The target was UPF0250 protein DD827_04520 from Gammaproteobacteria, with the sequence: MTEETENCEEDTLFEFPCEFPIKVMGADQEKLSEVLREALQQHSPECVDREFTLRPSSKGRFVGITVTITATSKPQLDAIYQALSDSKEVLVAL

The starting binder was a nanobody with the sequence: QVQLVESGGGLVQAGGTLKLSCAASGSGSVFVEMAWYRQAPGKQRELVASIDSSGVIRYADSVKGRFTISKDNAENTLYLRMNSLKPEDTAVYYCKAEVYELDDFYNYWGQGTQVTVSS

A model of the two together, with the target as the first chain:
Amino acid sequence: MTEETENCEEDTLFEFPCEFPIKVMGADQEKLSEVLREALQQHSPECVDREFTLRPSSKGRFVGITVTITATSKPQLDAIYQALSDSKEVLVAL
Amino acid sequence: QVQLVESGGGLVQAGGTLKLSCAASGSGSVFVEMAWYRQAPGKQRELVASIDSSGVIRYADSVKGRFTISKDNAENTLYLRMNSLKPEDTAVYYCKAEVYELDDFYNYWGQGTQVTVSS
Repeated sequence: MTEETENCEEDTLFEFPCEFPIKVMGADQEKLSEVLREALQQHSPECVDREFTLRPSSKGRFVGITVTITATSKPQLDAIYQALSDSKEVLVAL
Repeated sequence: QVQLVESGGGLVQAGGTLKLSCAASGSGSVFVEMAWYRQAPGKQRELVASIDSSGVIRYADSVKGRFTISKDNAENTLYLRMNSLKPEDTAVYYCKAEVYELDDFYNYWGQGTQVTVSS
């Protein structure tokens, strides 16, 4: 039984395609952005040029980046998150 | 919501040791940085030690070599082991967590635990 049906995140009953916000956090904005673009290039190439929204942490040592993609399948999303998890530049992926 | 509860404070003689704990609750929260701060009477709150999600640890110069910060991720608990305590370490010690959620960063504070070091 799903807990969330209003969006694509963490839900086994996703209807694809859907708009899915990918949220990552890291210490180096430039490298974090590069990792995120690379993951999109590999697994969601039609979304590689989507706009990033940035938020700095209170002391500026960290940045959060959000990009919304058109997700087409659960395996696609899983592949993106695996790529993010494999990178040392990604400290958090939501 | 994240809740932080400190414990382990008390009265100790100079040269003694204490271990503070900060239990964090709020399932599903992602901690970016956790830290210990302290505030002595009539003074501003100051950073004592911090550990971030990159594993980088920082210490105030006044405690370096004497205090050790650590985190148990399985129990979601932050620790501060304080060795070679001095009267000037007397303060209320606060746990702080910075959390990344809802596309932004949020800060949470505990209620504090008193540490008193007698000469």

All structures and binding outcomes described here were computational predictions rather than measurements.

The first variant changed binder leucine 102 to glycine (numbering is sequential along each chain), and its predicted grip on the target tightened. Leu102, in the CDR3 loop, had made no stable contact, whereas the backbone of Gly102 formed a hydrogen bond to target Thr66. Glycine can adopt backbone conformations that are unfavorable for other residues, which may have let the loop reach this strand of the target. The variant became the incumbent, the best design so far and the basis for subsequent mutation.

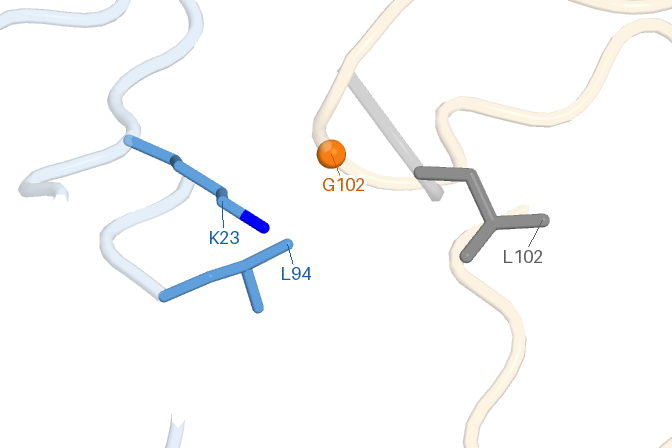
Leucine 102 to glycine, with the old residue in gray, the new one in orange and target Lys23 and Leu94 in blue. These views use one predicted model apiece and draw its polar contacts as dashes; the text goes by what most predictions agree on, which may be fewer bonds.

The computed effect of mutating glutamate 33 to aspartate, judged against the incumbent, was an improvement. This CDR1 residue kept its charge but changed partners, exchanging a salt bridge with target Arg61 for one with target Lys59. The shorter acid appeared to fit this basic patch better, and it was carried forward alongside Gly102.

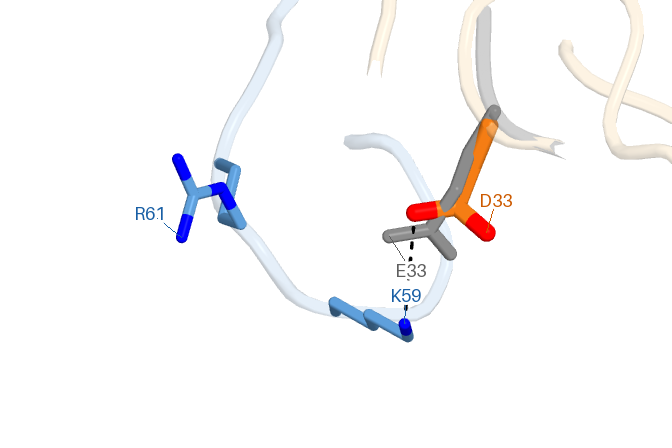
Glutamate 33 to aspartate, with target Lys59 and Arg61.

When phenylalanine 105 was mutated to asparagine, the complex was expected to form far less readily. Phe105, in CDR3, had rested against a broad target surface made up of Met25, Arg55, Pro56, Ser57, Phe62, Val63 and Gly64. With asparagine, the binder could not be placed reliably on the target. A small polar amide was presumably a poor substitute for the ring, and the incumbent was kept.

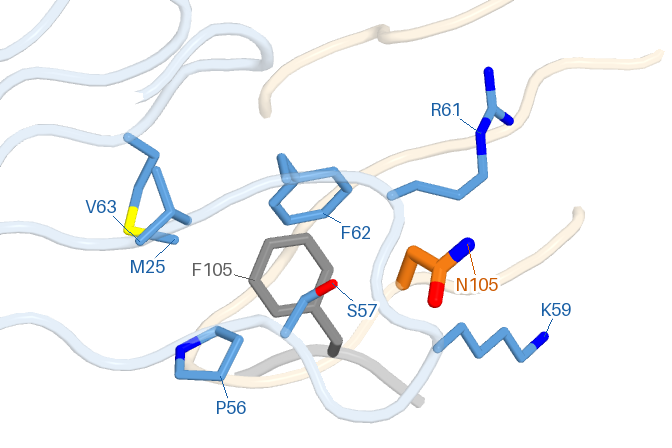
Phenylalanine 105 to asparagine, with target residues including Met25, Pro56 and Phe62.

The aspartate 104 to glutamate variant was predicted to bind less strongly than the incumbent. Both acids lay against target Arg55 from CDR3, and glutamate added a salt bridge to it, while binder Asp33 gained one with target Arg61. However, the hydrogen bond from binder Gly102 to target Thr66 disappeared. The added charge pairs apparently did not compensate for disturbing the loop, and Asp104 was retained.

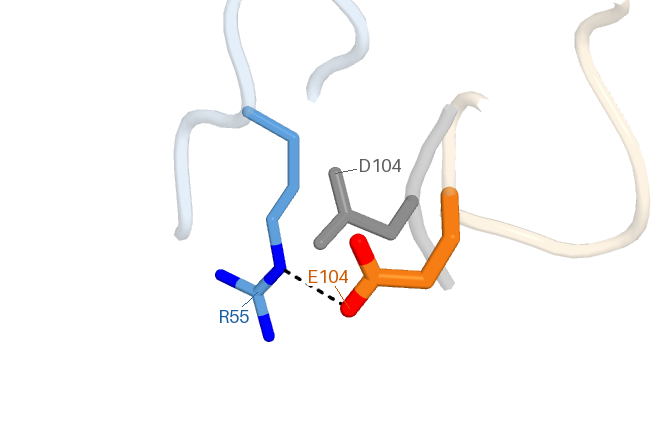
Aspartate 104 to glutamate, with target Arg55.

Mutating valine 56 to glutamine sharply lowered the predicted affinity. Val56, in CDR2, had leaned on target Arg61, whereas glutamine found no lasting partner. This small difference in contacts did not by itself explain so large a decline. The mutation was discarded.

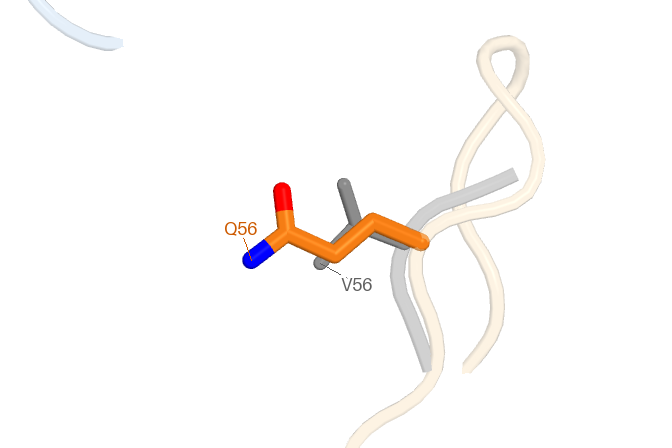
Valine 56 to glutamine, with the earlier binder superimposed on the new pose and no target residue near enough to draw.

The next mutation, glutamate 98 to glutamine, badly hurt modelled binding. Glu98, in CDR3, had sat against the target loop at Ser57 and Ser58, hydrogen bonding to both the backbone and the side chain of Ser58. Glutamine is nearly the same size but uncharged, and it gave no dependable binding arrangement. This suggested that the loop needed the carboxylate, a strong hydrogen bond acceptor, and Glu98 stayed.

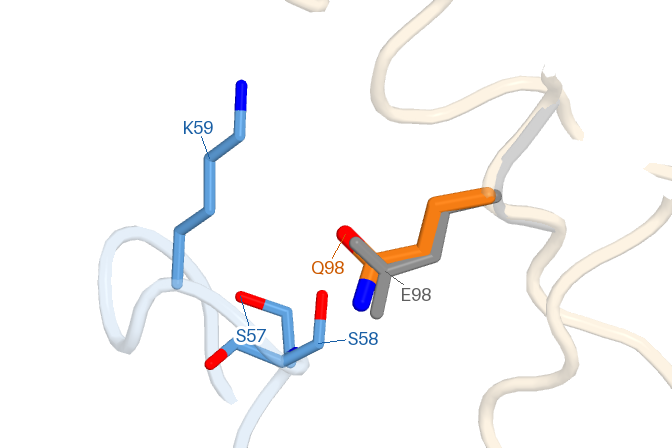
Glutamate 98 to glutamine, superimposed on the earlier pose, with target Ser57, Ser58 and Lys59.

The predicted grip of the tyrosine 100 to phenylalanine variant loosened. In CDR3, the new ring preserved the packing against target Val24, Met25, Gly64, Val92 and Leu94, but the hydrogen bond to the backbone of Val24 was lost. Because the residues differ only by a hydroxyl group, the comparison pointed to the value of that polar bond within a largely hydrophobic patch. Tyr100 was kept.

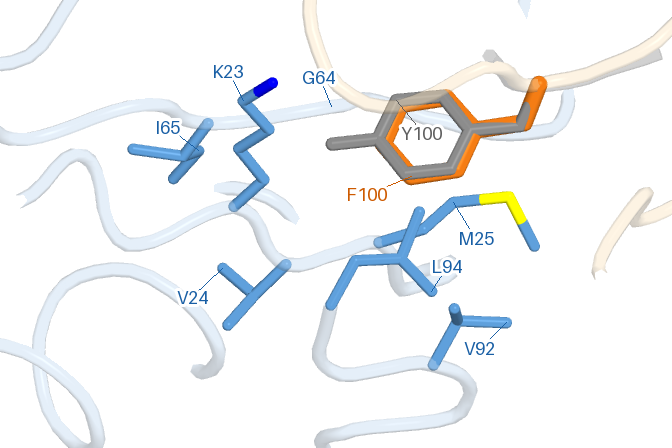
Tyrosine 100 to phenylalanine, with target residues including Val24, Met25, Val92 and Leu94.

Relative to the incumbent, the effect of changing phenylalanine 105 to lysine was a large reduction in computed binding. No credible pose emerged to replace the one in which the ring met target Met25, Phe62 and their neighbors. A flexible, positively charged chain probably suited neither this nonpolar surface nor the nearby target Arg55, and the variant was set aside.

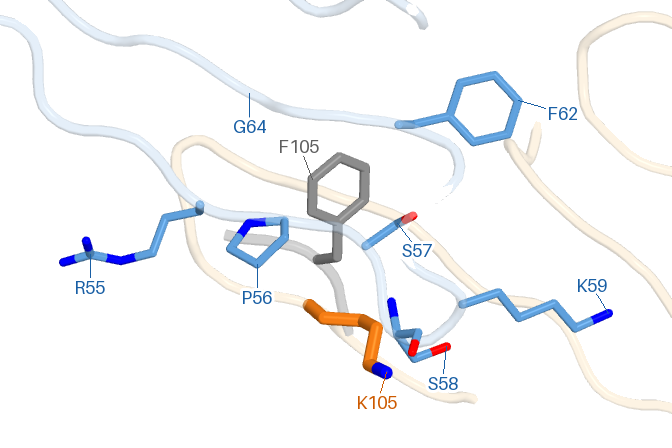
Phenylalanine 105 to lysine, superimposed on the earlier pose, with target residues including Arg55, Lys59 and Phe62.

With asparagine 107 mutated to lysine, the complex was predicted to form less readily. Either residue at this CDR3 position only grazed target Ser58, but elsewhere binder Tyr100 lost contact with target Val92, and binder Gly102 lost its bond to target Thr66. The cost therefore seemed indirect, perhaps because a positive charge near a basic surface unsettled the loop. Asn107 remained.

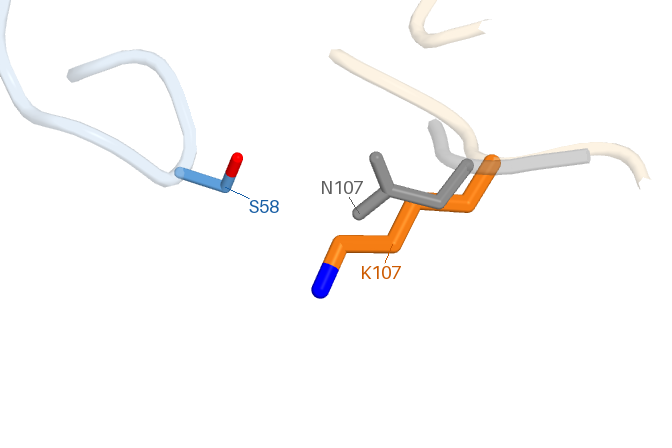
Asparagine 107 to lysine, with target Ser58.

The phenylalanine 105 to threonine variant was modelled as binding far less strongly than the incumbent. Threonine reached only Met25 and Phe62 of the target surface that the ring had covered, and the binder shifted. Binder Val32 left target Met25 and, together with binder Asp52, met target Leu91. Asp52 also lost its salt bridge with target Arg61, while binder Asp33 switched from target Lys59 to Arg61. The small side chain appeared unable to hold the original orientation and was not adopted.

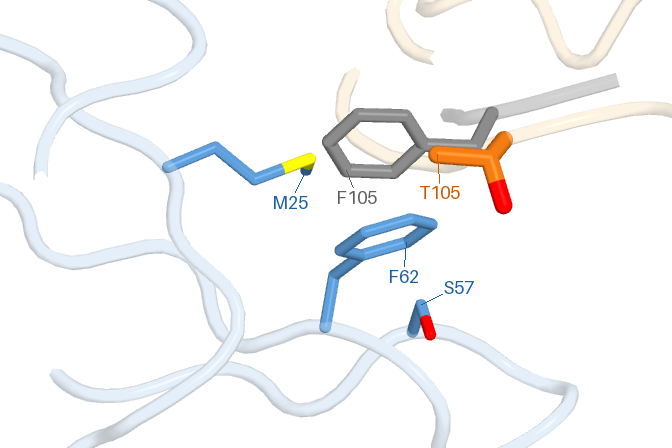
Phenylalanine 105 to threonine, with the earlier binder superimposed on the new pose beside target Met25, Ser57 and Phe62.

Changing phenylalanine 105 to tryptophan lowered the expected affinity. The larger ring kept most of the packing, though not that with target Gly64, and added hydrogen bonding to the backbone of target Arg55 and Pro56. Yet binder Tyr100 parted from target Val92, as did binder Gly102 from target Thr66. Aromatic character probably limited the damage, while the extra bulk may have displaced the rest of CDR3. The incumbent stood.

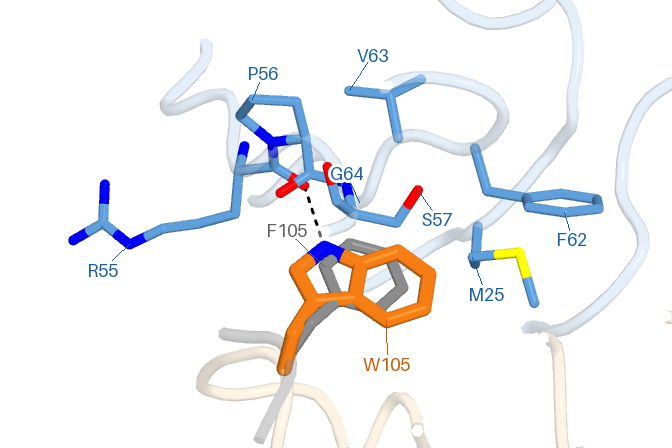
Phenylalanine 105 to tryptophan, with target residues including Met25, Arg55, Pro56 and Phe62.

Another mutation, glutamate 98 to tyrosine, severely hurt predicted binding. Where glutamate had hydrogen bonded to target Ser58, tyrosine left the placement of the whole binder uncertain. Its bulk may have contributed, but the similar outcome with glutamine made loss of the carboxylate the simpler explanation. Glu98 was again retained.

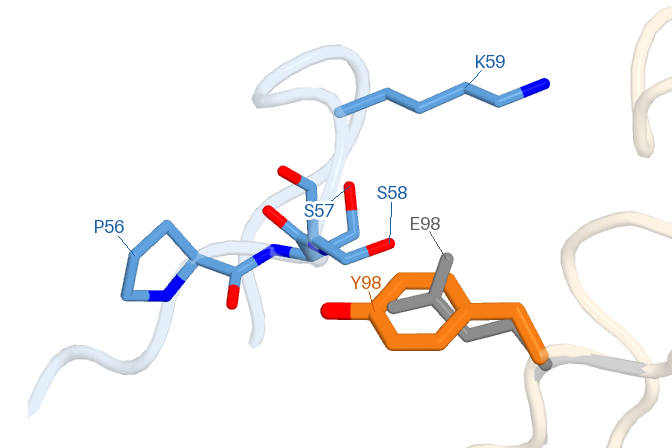
Glutamate 98 to tyrosine, superimposed on the earlier pose, with target Pro56, Ser57, Ser58 and Lys59.

The modelled grip of the glycine 102 to glutamate variant loosened greatly. The backbone hydrogen bond to target Thr66 was lost, and the new side chain merely brushed target Lys23 and Leu94 without forming a salt bridge. As with the original leucine, a side chain here seemed to prevent the backbone contact, so glycine stayed.

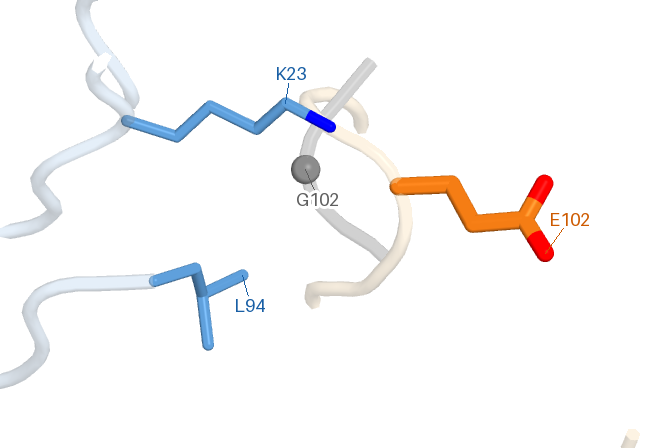
Glycine 102 to glutamate, with target Lys23 and Leu94.

Judged against the incumbent, the predicted effect of valine 56 to alanine was roughly neutral. Alanine gave up the contact with target Arg61, just as glutamine had, which implied that this contact mattered little. The glutamine penalty more likely arose from its size or polarity, although the contacts did not show how. The incumbent kept Val56.

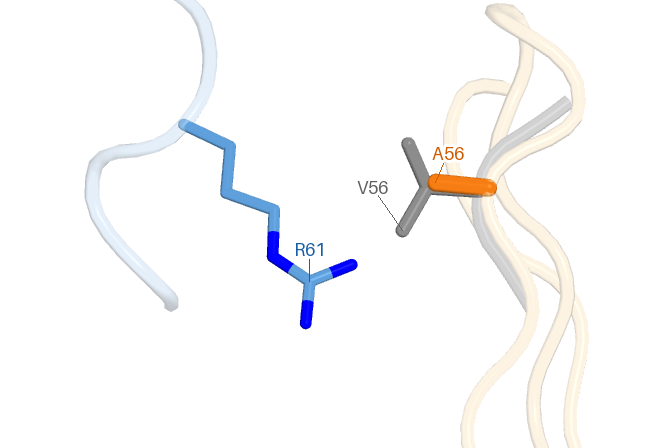
Valine 56 to alanine, with target Arg61.

After mutation of phenylalanine 105 to methionine, the complex was expected to form much less readily. Methionine is hydrophobic and of comparable size, yet it yielded no trustworthy pose. Hydrophobicity alone thus seemed insufficient for the surface around target Met25 and Phe62, which apparently favored a flat, rigid ring. Phe105 was kept.

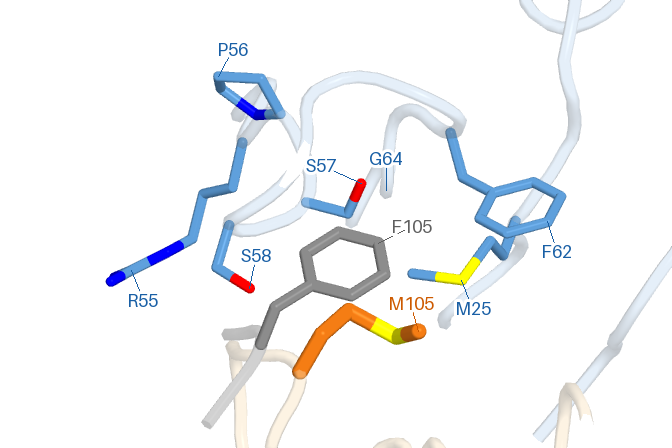
Phenylalanine 105 to methionine, with target residues including Met25, Arg55, Pro56 and Phe62.

The glycine 102 to aspartate variant was computed to bind far more weakly than the incumbent. Like glutamate, aspartate made only glancing contact with target Lys23 and Leu94 and forfeited the bond to target Thr66. The shorter acid offered no rescue, consistent with a need for the flexibility or small size of glycine, and it was discarded.

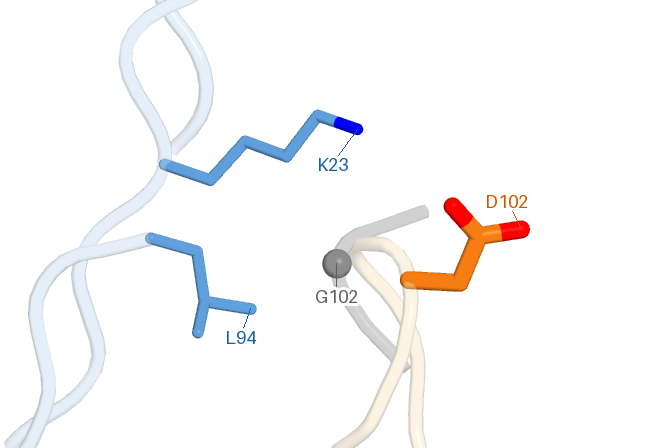
Glycine 102 to aspartate, with target Lys23 and Leu94.

Mutating arginine 58 to glutamate greatly raised the predicted affinity. Binder Arg58, in CDR2, had no stable contact in the incumbent, and in the starting design it had lain close to the like charge of target Arg61. Glu58 formed salt bridges with both Lys59 and Arg61 of the target. Reversing the charge plausibly turned repulsion into attraction, and this variant became the incumbent, retaining Asp33 and Gly102.

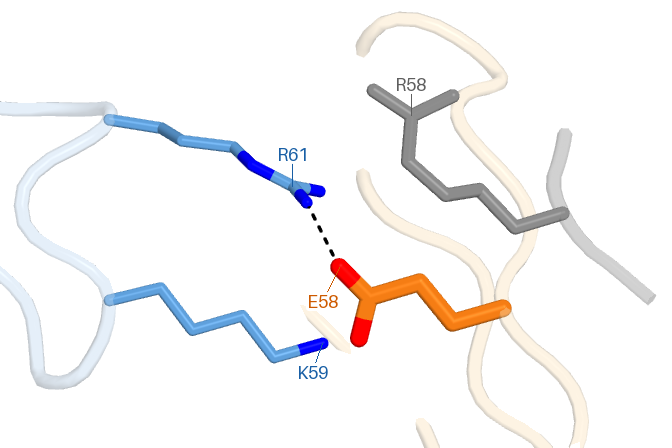
Arginine 58 to glutamate, with target Lys59 and Arg61.

On this background, aspartate 52 to serine hurt modelled binding. Asp52, in CDR2, had formed a salt bridge with target Arg61 and rested against target Phe62, whereas serine scarcely reached Arg61. Asp52 therefore appeared to contribute even with binder Glu58 engaging the same arginine, and it was retained.

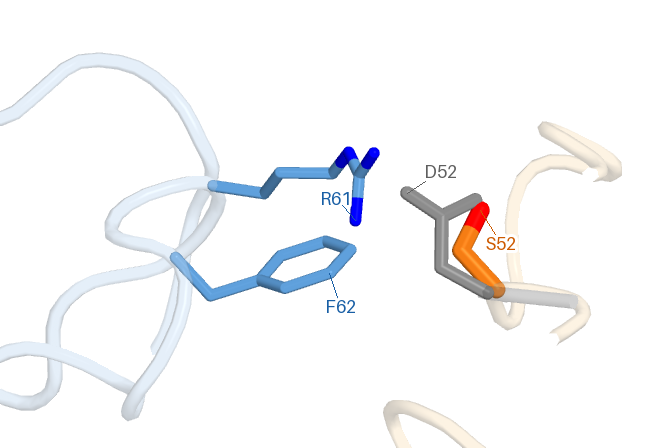
Aspartate 52 to serine, with target Arg61 and Phe62.

The best design overall combined leucine 102 to glycine, glutamate 33 to aspartate and arginine 58 to glutamate. It was predicted to bind far better than the starting nanobody, and its interface was modelled with confidence.

Its sequence was: QVQLVESGGGLVQAGGTLKLSCAASGSGSVFVDMAWYRQAPGKQRELVASIDSSGVIEYADSVKGRFTISKDNAENTLYLRMNSLKPEDTAVYYCKAEVYEGDDFYNYWGQGTQVTVSS

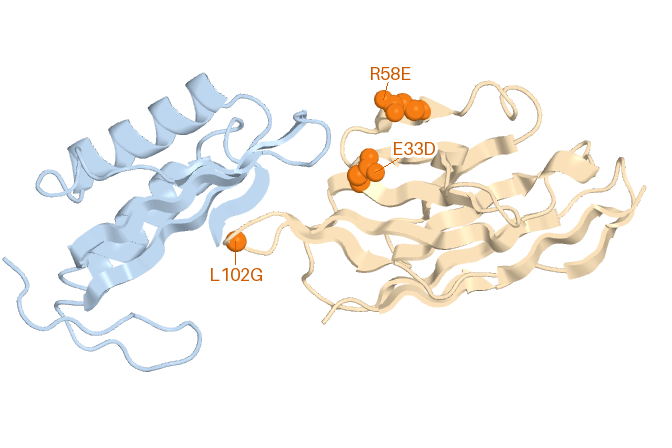
The whole final complex, with the target in pale blue, the binder in pale orange and the side chains that differ from the start as orange spheres.

Taken together, the predictions favored a binder that met the target's strands with aromatic rings from CDR3. Phe105 covered the surface around target Met25 and Phe62 better than any replacement tried, and Tyr100 combined hydrophobic packing with a hydrogen bond to the backbone of target Val24. Between them, Gly102 allowed a backbone bond to target Thr66. Binder Val30 and Val32 added nonpolar contacts, although their importance was not tested.

Around the target's basic and polar residues, the predictions favored acidic side chains of suitable length. Binder Asp33, Asp52 and Glu58 engaged the patch formed by target Lys59 and Arg61, Glu98 held target Ser58, and Asp104 paired with target Arg55 in the final design. Binder position 56 accepted valine or alanine but not glutamine. The predictions disfavored positive charge at binder positions 58, 105 and 107, removal of the acid at 52 or 98, and each side chain tried at 102. They also disfavored the larger residues tried at 104 and 105, which gained local bonds while contacts elsewhere in CDR3 were lost.